Biochemist: What is the target, and where does the binder sit?

Structural biologist: It is a bacterial sporadic carbohydrate cluster protein of the TIGR04323 family, possibly one domain of it. The site is largely helical, with adjoining loops and a little strand, and the binder is a 64-residue, three-helix miniprotein. All structures and outcomes here are computed predictions, not laboratory measurements.

Biochemist: Here is the target: MSEKFGYRGYIGSRPVRGTSYPHRVQNLVIRDYANRRKLPYKLSATEYAMSGCYMMLADVVTELPSLDGIILFSLFMLPQRPQRRREIYDRVLTEKCQLHAALEAMVLADKNDIEHFEETIEVAFTLPHAPMRSYYPKTGKIDEKDSFWKALNQTID

And the starting binder, our first working design: PRLSIPAIVAFERILALVDKALEEEGNPEKAISYLEQAARYFSGDPDLVSSLRSLAEAVRREMQ

Predicted starting complex, target first:
Amino acid sequence: MSEKFGYRGYIGSRPVRGTSYPHRVQNLVIRDYANRRKLPYKLSATEYAMSGCYMMLADVVTELPSLDGIILFSLFMLPQRPQRRREIYDRVLTEKCQLHAALEAMVLADKNDIEHFEETIEVAFTLPHAPMRSYYPKTGKIDEKDSFWKALNQTID
Amino acid sequence: PRLSIPAIVAFERILALVDKALEEEGNPEKAISYLEQAARYFSGDPDLVSSLRSLAEAVRREMQ
Repeated sequence: MSEKFGYRGYIGSRPVRGTSYPHRVQNLVIRDYANRRKLPYKLSATEYAMSGCYMMLADVVTELPSLDGIILFSLFMLPQRPQRRREIYDRVLTEKCQLHAALEAMVLADKNDIEHFEETIEVAFTLPHAPMRSYYPKTGKIDEKDSFWKALNQTID
Repeated sequence: PRLSIPAIVAFERILALVDKALEEEGNPEKAISYLEQAARYFSGDPDLVSSLRSLAEAVRREMQ
């Protein structure tokens, strides 16, 4: 077997939590994440748009013996069924690799990380769509006429 | 360090603005401006700020 080297990126063609991100934006996030953490990045595999399709993710998982890990654009690109996710986690850990979620800034490197991944997934599935101001304390002044604030609120939906 | 759930939601919404600026408008300076303004608005969350500023630098590098 060849020596392990590098982190395979993984991007998708379906919406992530209701937002469609162009491949360029997904790769920008993955490359920045890898650069910040000094992870040798390998060109991303791109998942098909078909609902429920994880063929490319499965291919990346078969590549794990030659990799250090996988960098997902987002945690929410993992399969929706918990058993399917658990199979991926087990394969990553068996191969002594890491699974990164760039958007969420999370890493799975040992079995204790599984709980954190699953907790984040479960909480986010129940998280309501709330106005941005509800995420921060009212300690600062928000100018509701500010063009940035108006633009940010227009992306909510 | 990992982002909190509210920070993840905030980052997703900021990314939507960045996406519009880069892909619909072809305006990387506007995308950088959004990221830097967001870093000021969310200054109470150092992990989120770090992600926003790093991404702004990444956009700058692609401009060059």

What happens in the first trial, Leu55Pro?

Structural biologist: It is predicted to be severely damaging. Leu55, in binder helix 3, rests against the target's Leu28, Val29 and Asp32. Proline probably disrupts that helix, and the variant cannot be placed reliably.

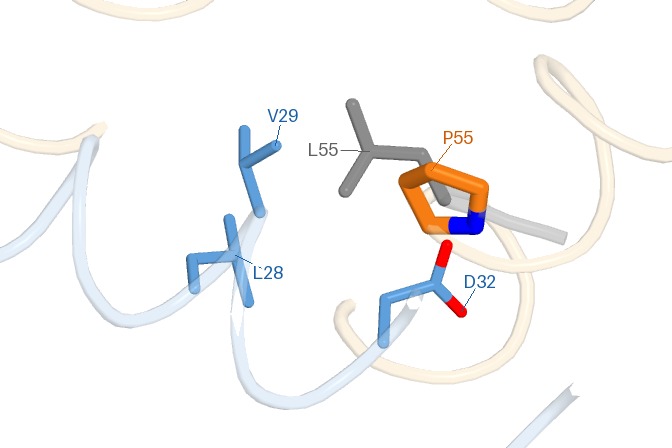
Leu55Pro overlaid on the earlier pose, with the old side chain gray, the new one orange and target Leu28, Val29 and Asp32 blue. Throughout, dashed lines are the polar contacts of just the one model drawn; the text counts only contacts that most of the models share.

Biochemist: How about Leu22Lys?

Structural biologist: This swap is predicted to impair binding. Leu22, in helix 1, only grazes target Arg24 and Leu28. Lysine may be repelled by the arginine, though the variant's pose is uncertain.

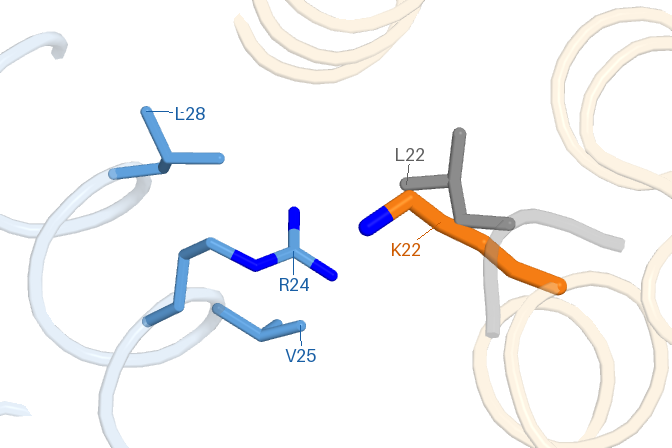
Leu22Lys beside target Arg24, Val25 and Leu28.

Biochemist: And Leu15Lys?

Structural biologist: It is predicted to impair binding greatly. Leu15 reaches from helix 1 into a hydrophobic patch of target Tyr21, Val29, Phe73 and Leu103. Burying a charge there is probably costly, and no dependable pose emerges.

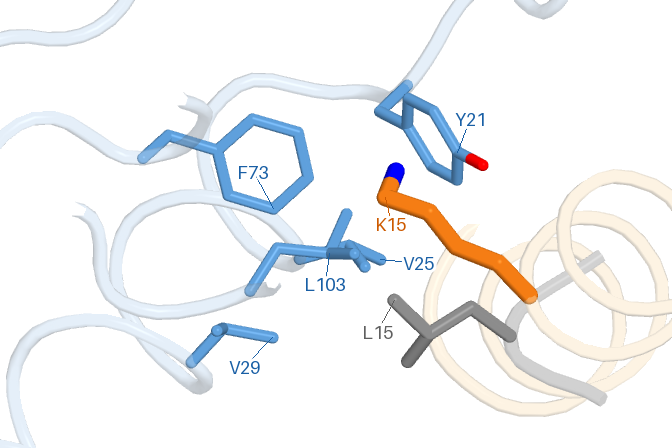
Leu15Lys overlaid on the earlier pose, among target Tyr21, Val29, Phe73 and Leu103.

Biochemist: What does Arg2Pro + Ile5Phe do?

Structural biologist: The pair is predicted to be highly advantageous and enters the working design. In the opening loop, Arg2 contacts target Met106 and hydrogen-bonds to His116, whereas proline only brushes the surface. In helix 1, Ile5 meets target Thr120, Val123 and Leu127; phenylalanine meets Arg17, Val123 and Ala124. Binder Asp45 also gains a hydrogen bond to target Tyr135. The ring may fill the space better, and proline may stiffen the loop, but their effects cannot be separated.

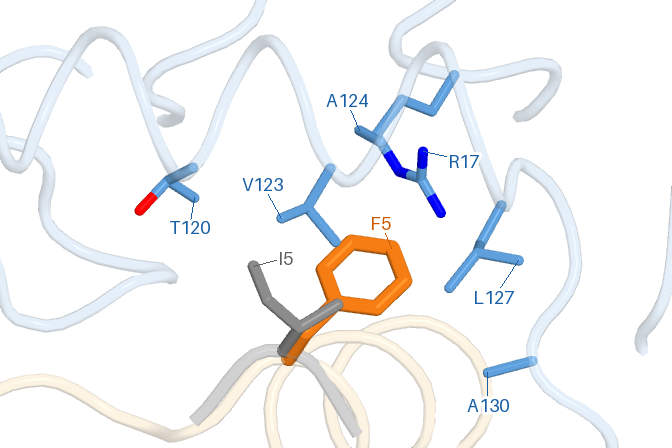
Ile5Phe with target Arg17, Thr120, Val123, Ala124 and Leu127.

Biochemist: What about Phe11Asp + Asp19Ser?

Structural biologist: Together they are predicted to be very damaging, leaving no trustworthy pose. In the working design's helix 1, Phe11 lies against target Leu103, and Asp19 against Pro22 and Val25. Trading a hydrophobic ring for a charge could be responsible, but this trial isolates neither swap.

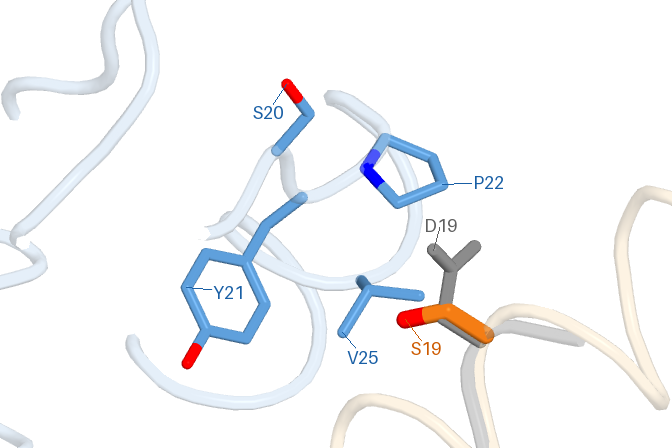
Asp19Ser near target Tyr21, Pro22 and Val25.

Biochemist: And Pro6Thr + Leu15Glu?

Structural biologist: These are predicted to impair binding severely, with no reliable placement. Pro6, early in helix 1, normally touches target Tyr135. Glutamate at 15, like lysine, would put a charge in the hydrophobic patch, a likely cause, although threonine may contribute.

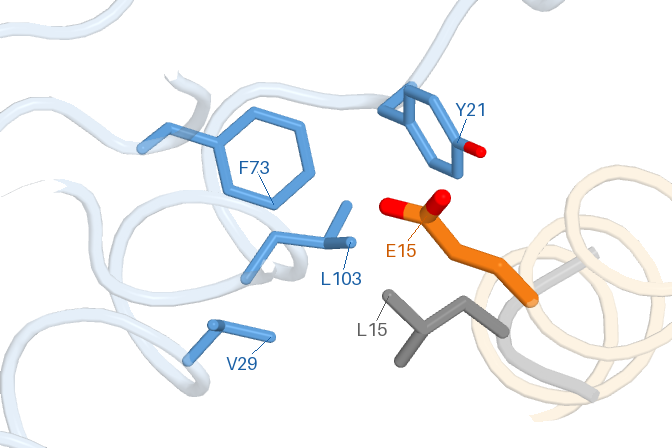
Leu15Glu overlaid on the earlier pose, among target Tyr21, Val29, Phe73 and Leu103.

Biochemist: How does Leu55Met fare?

Structural biologist: It is predicted to be strongly damaging. Methionine still reaches target Leu28, Val29 and Asp32, so the local contacts don't explain it. Elsewhere, hydrogen bonds from binder Asp45 and Ser50 to target Tyr135 and Arg36 disappear. Perhaps leucine's branched shape seats the helix better.

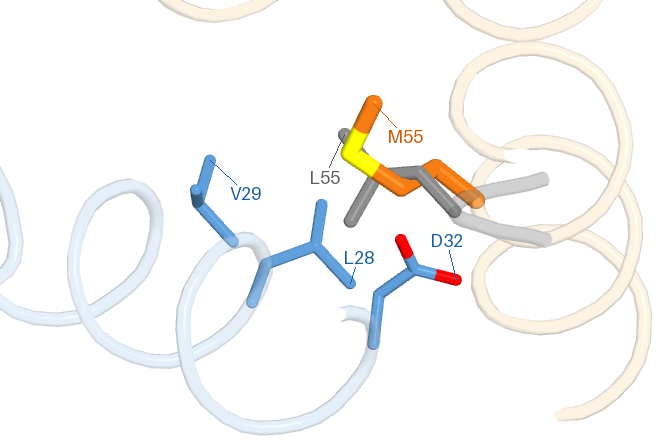
Leu55Met against target Leu28, Val29 and Asp32.

Biochemist: What about Ala38Gly?

Structural biologist: It is predicted to improve binding and is carried forward. Ala38, in helix 2, presses on target Phe148, which glycine hardly reaches. Binder Phe5 and Val9 gain contact with target Tyr135, and Pro6 with Tyr136, while some other contacts go. Removing the methyl group may let the binder settle differently.

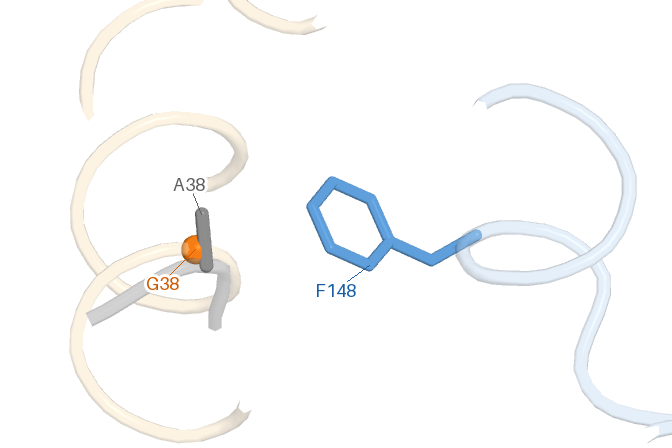
Ala38Gly beside target Phe148.

Biochemist: And Asp19Ser alone?

Structural biologist: That is predicted to be advantageous, and it joins the working design. Both side chains touch target Pro22, but neutral serine may be easier to shield from water. This points to Phe11Asp as the problem in the earlier pair, although the background now includes Gly38.

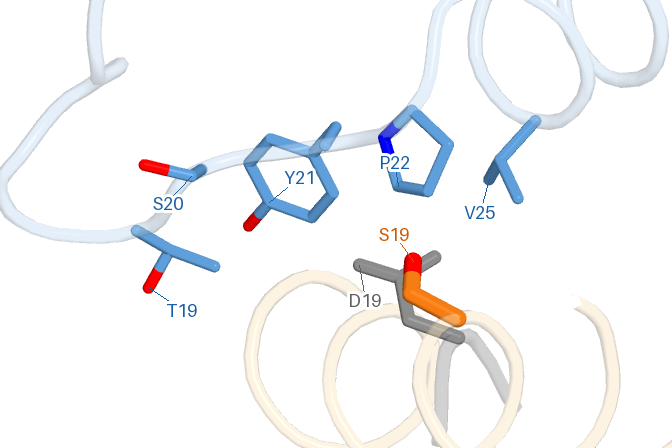
Asp19Ser with target Thr19, Ser20, Tyr21, Pro22 and Val25.

Biochemist: What comes of Tyr41Glu?

Structural biologist: It is predicted to be tolerated, without benefit, so tyrosine stays. From helix 2, Tyr41 contacts target Ile142, Phe148 and Trp149. Glutamate keeps the aromatic partners and hydrogen-bonds to Trp149, but approaches the target's negative Asp146. These effects may cancel.

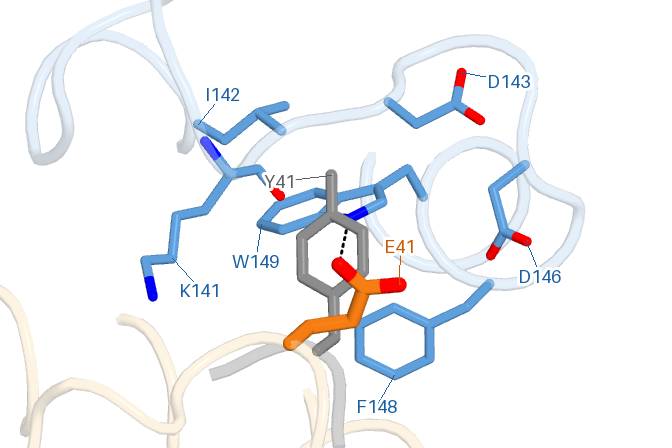
Tyr41Glu near target Ile142, Asp146, Phe148 and Trp149.

Biochemist: And Leu22Tyr + Leu55Glu?

Structural biologist: The combination is predicted to impair binding sharply, and its pose is unresolved. In the working design, Leu22 now leans on target Arg24. Glutamate at 55 would face the target's hydrophobic Leu28 and Val29 and acidic Asp32, plausibly a poor match, though tyrosine's share is unknown.

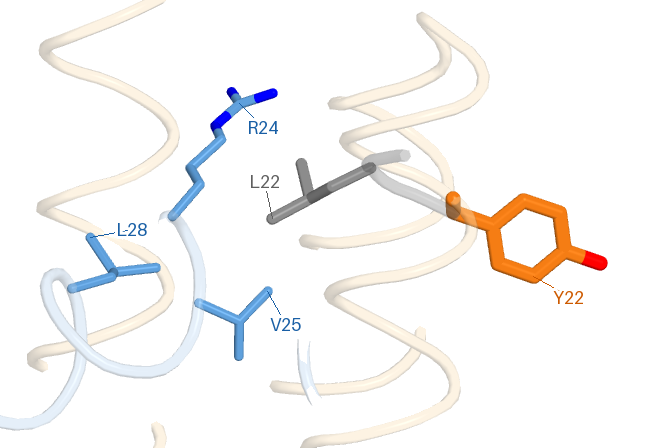
Leu22Tyr overlaid on the earlier pose, beside target Arg24, Val25 and Leu28.

Biochemist: How about Gln37Arg + Gly44Glu?

Structural biologist: Predicted binding is essentially unchanged, and neither is kept. In helix 2, arginine retains glutamine's contact with target Phe148 and adds a salt bridge to Asp146, perhaps worth little in competition with water. Loop position 44 makes no lasting contact either way.

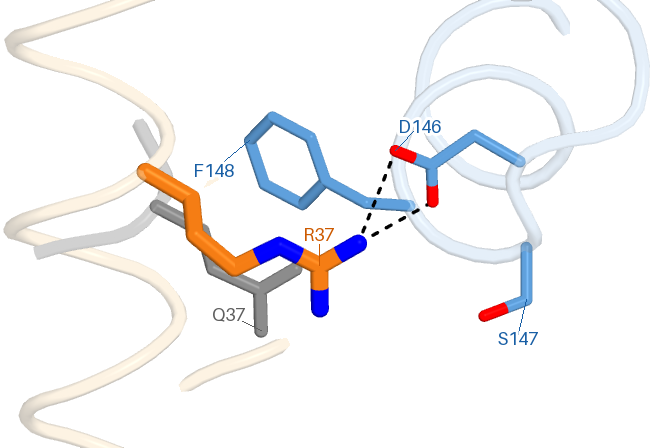
Gln37Arg with target Asp146, Ser147 and Phe148.

Biochemist: What does Val59Thr do?

Structural biologist: It is predicted to be tolerated, leaving the working design as it is. Either side chain only skims target Leu28 from helix 3. Binder Glu62 loses its salt bridge to target Arg24, at no apparent cost.

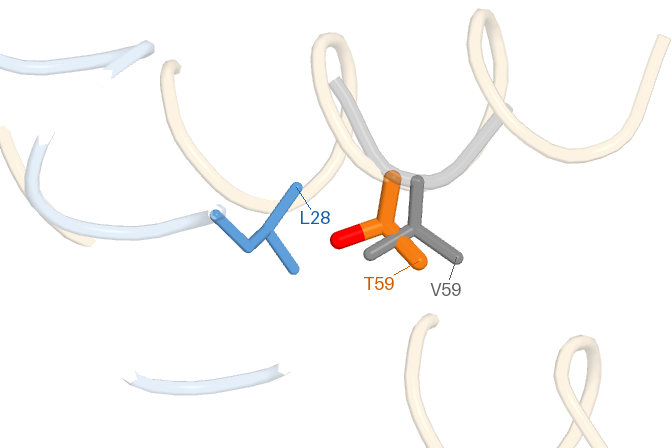
Val59Thr beside target Leu28.

Biochemist: And Pro1Gly + Glu12Gln?

Structural biologist: The pair is predicted to be neutral and is not adopted. Either terminal residue barely reaches target Ala105. In helix 1, glutamine replaces Glu12's salt bridge to target Arg17 with a hydrogen bond, keeping the Tyr21 and Leu103 contacts. Relief of repulsion from target Glu104 may compensate.

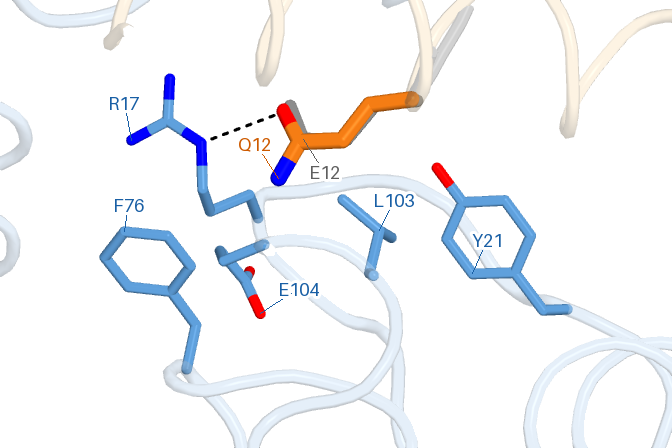
Glu12Gln among target Arg17, Tyr21, Leu103 and Glu104.

Biochemist: What about Val9Trp?

Structural biologist: Little changes in predicted binding, so valine remains. This helix 1 position exchanges target Tyr135 for Met132 and Ile156, while binder Arg13 loses Met132. The larger ring seems merely to redistribute the packing.

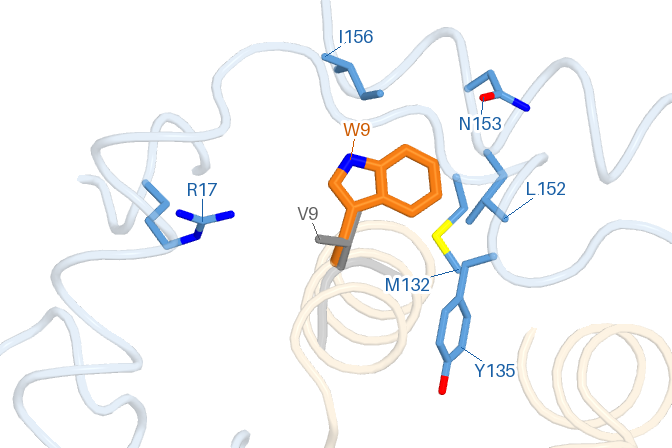
Val9Trp near target Met132, Tyr135 and Ile156.

Biochemist: How does Arg13Val fare?

Structural biologist: It is predicted to be tolerated, but is not retained. Arg13, in helix 1, lies along target Met132, Leu152 and Ile156; valine meets Leu152 and Thr155. Arginine's charge therefore looks dispensable here.

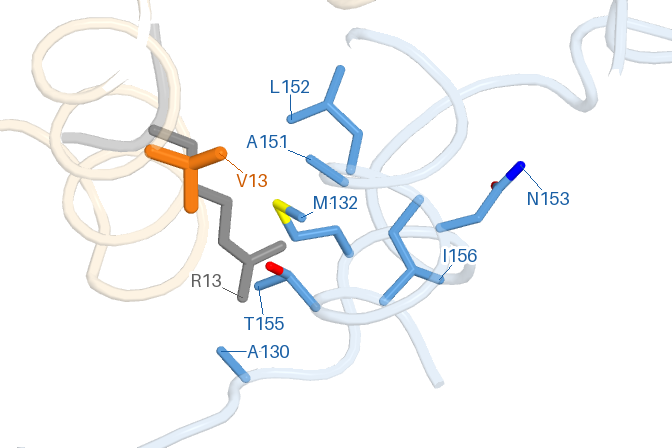
Arg13Val with target Met132, Leu152, Thr155 and Ile156.

Biochemist: And Arg13Asn + Ile14Val?

Structural biologist: The prediction is about level with the working design, which stands. Asparagine keeps target Leu152 and Ile156 and hydrogen-bonds to Tyr136. Next door, shortening Ile14 loosens its contact with target Phe148. The effects could be small or offsetting.

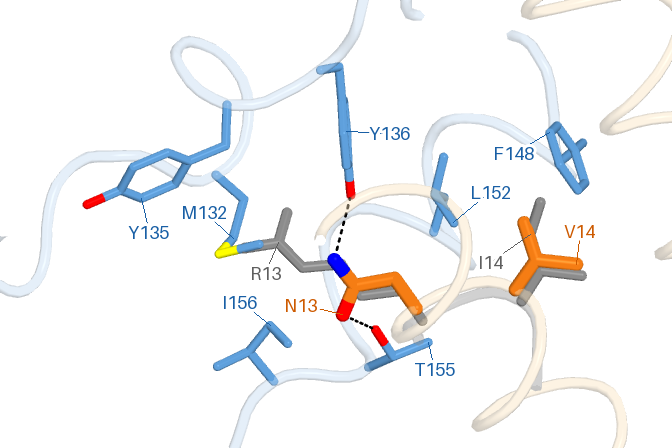
Arg13Asn + Ile14Val near target Tyr136, Phe148, Leu152 and Ile156.

Biochemist: What happens with Gln37Glu + Tyr41Gln?

Structural biologist: Together they are predicted to be tolerated, and neither is carried forward. Both positions still touch target Phe148. Gln41 gives up target Ile142 but hydrogen-bonds to Trp149, as glutamate does, again suggesting that the tyrosine ring is replaceable.

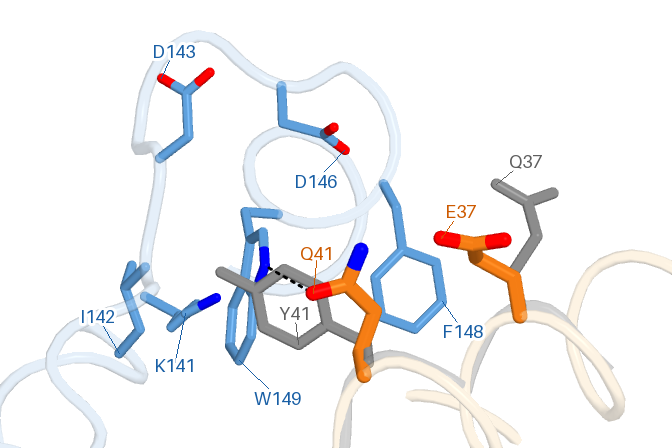
Gln37Glu + Tyr41Gln with target Ile142, Asp146, Phe148 and Trp149.

Biochemist: And Glu23Trp?

Structural biologist: It is predicted to make little difference, so glutamate stays. Tryptophan preserves this helix 1 position's contact with target Pro22 but loses the salt bridge to Arg24, which appears nonessential.

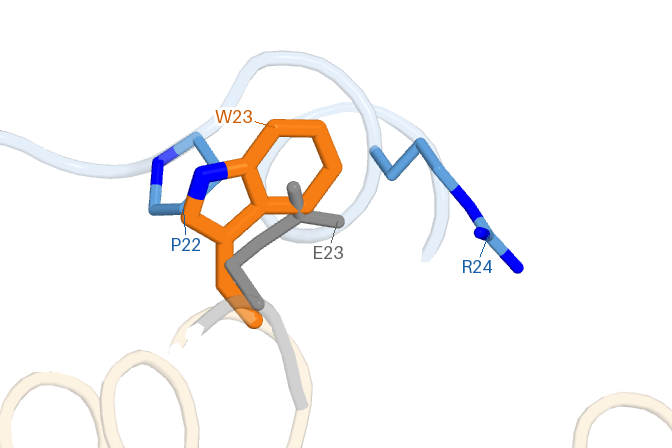
Glu23Trp beside target Pro22 and Arg24.

Biochemist: Which design comes out best overall?

Structural biologist: The one carrying Arg2Pro + Ile5Phe + Asp19Ser + Ala38Gly. It is predicted to bind far better than the start, with a confidently modelled interface.

Its sequence is: PPLSFPAIVAFERILALVSKALEEEGNPEKAISYLEQGARYFSGDPDLVSSLRSLAEAVRREMQ

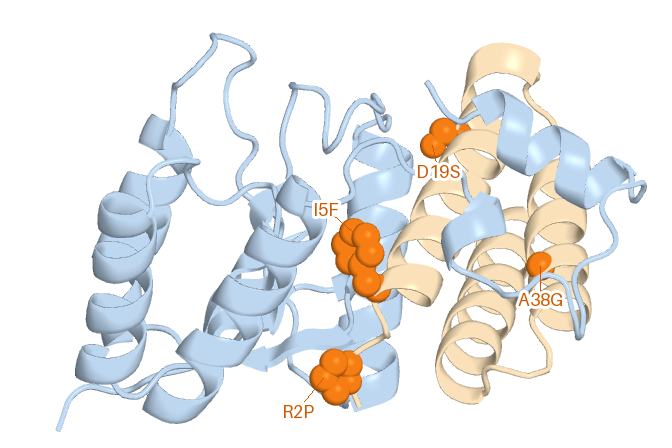
The final complex, with the target pale blue, the binder pale orange and side chains that differ from the start as orange spheres.

Biochemist: So what does this target want from a binder?

Structural biologist: The predictions favor hydrophobic anchors: leucine at binder position 15 against target Tyr21, Val29, Phe73 and Leu103, leucine at 55 against Leu28 and Val29, and probably phenylalanine at 11 against Leu103. They also favor binder Pro2 and Phe5 as a pair, and small, neutral residues at 19 and 38.

Binder positions 9, 13, 23, 37 and 41 accept quite different side chains, and none of the salt bridges altered in the tolerated variants seems decisive. The predictions argue against charges at the hydrophobic anchors, lysine at 22 near target Arg24, and proline or even methionine at 55.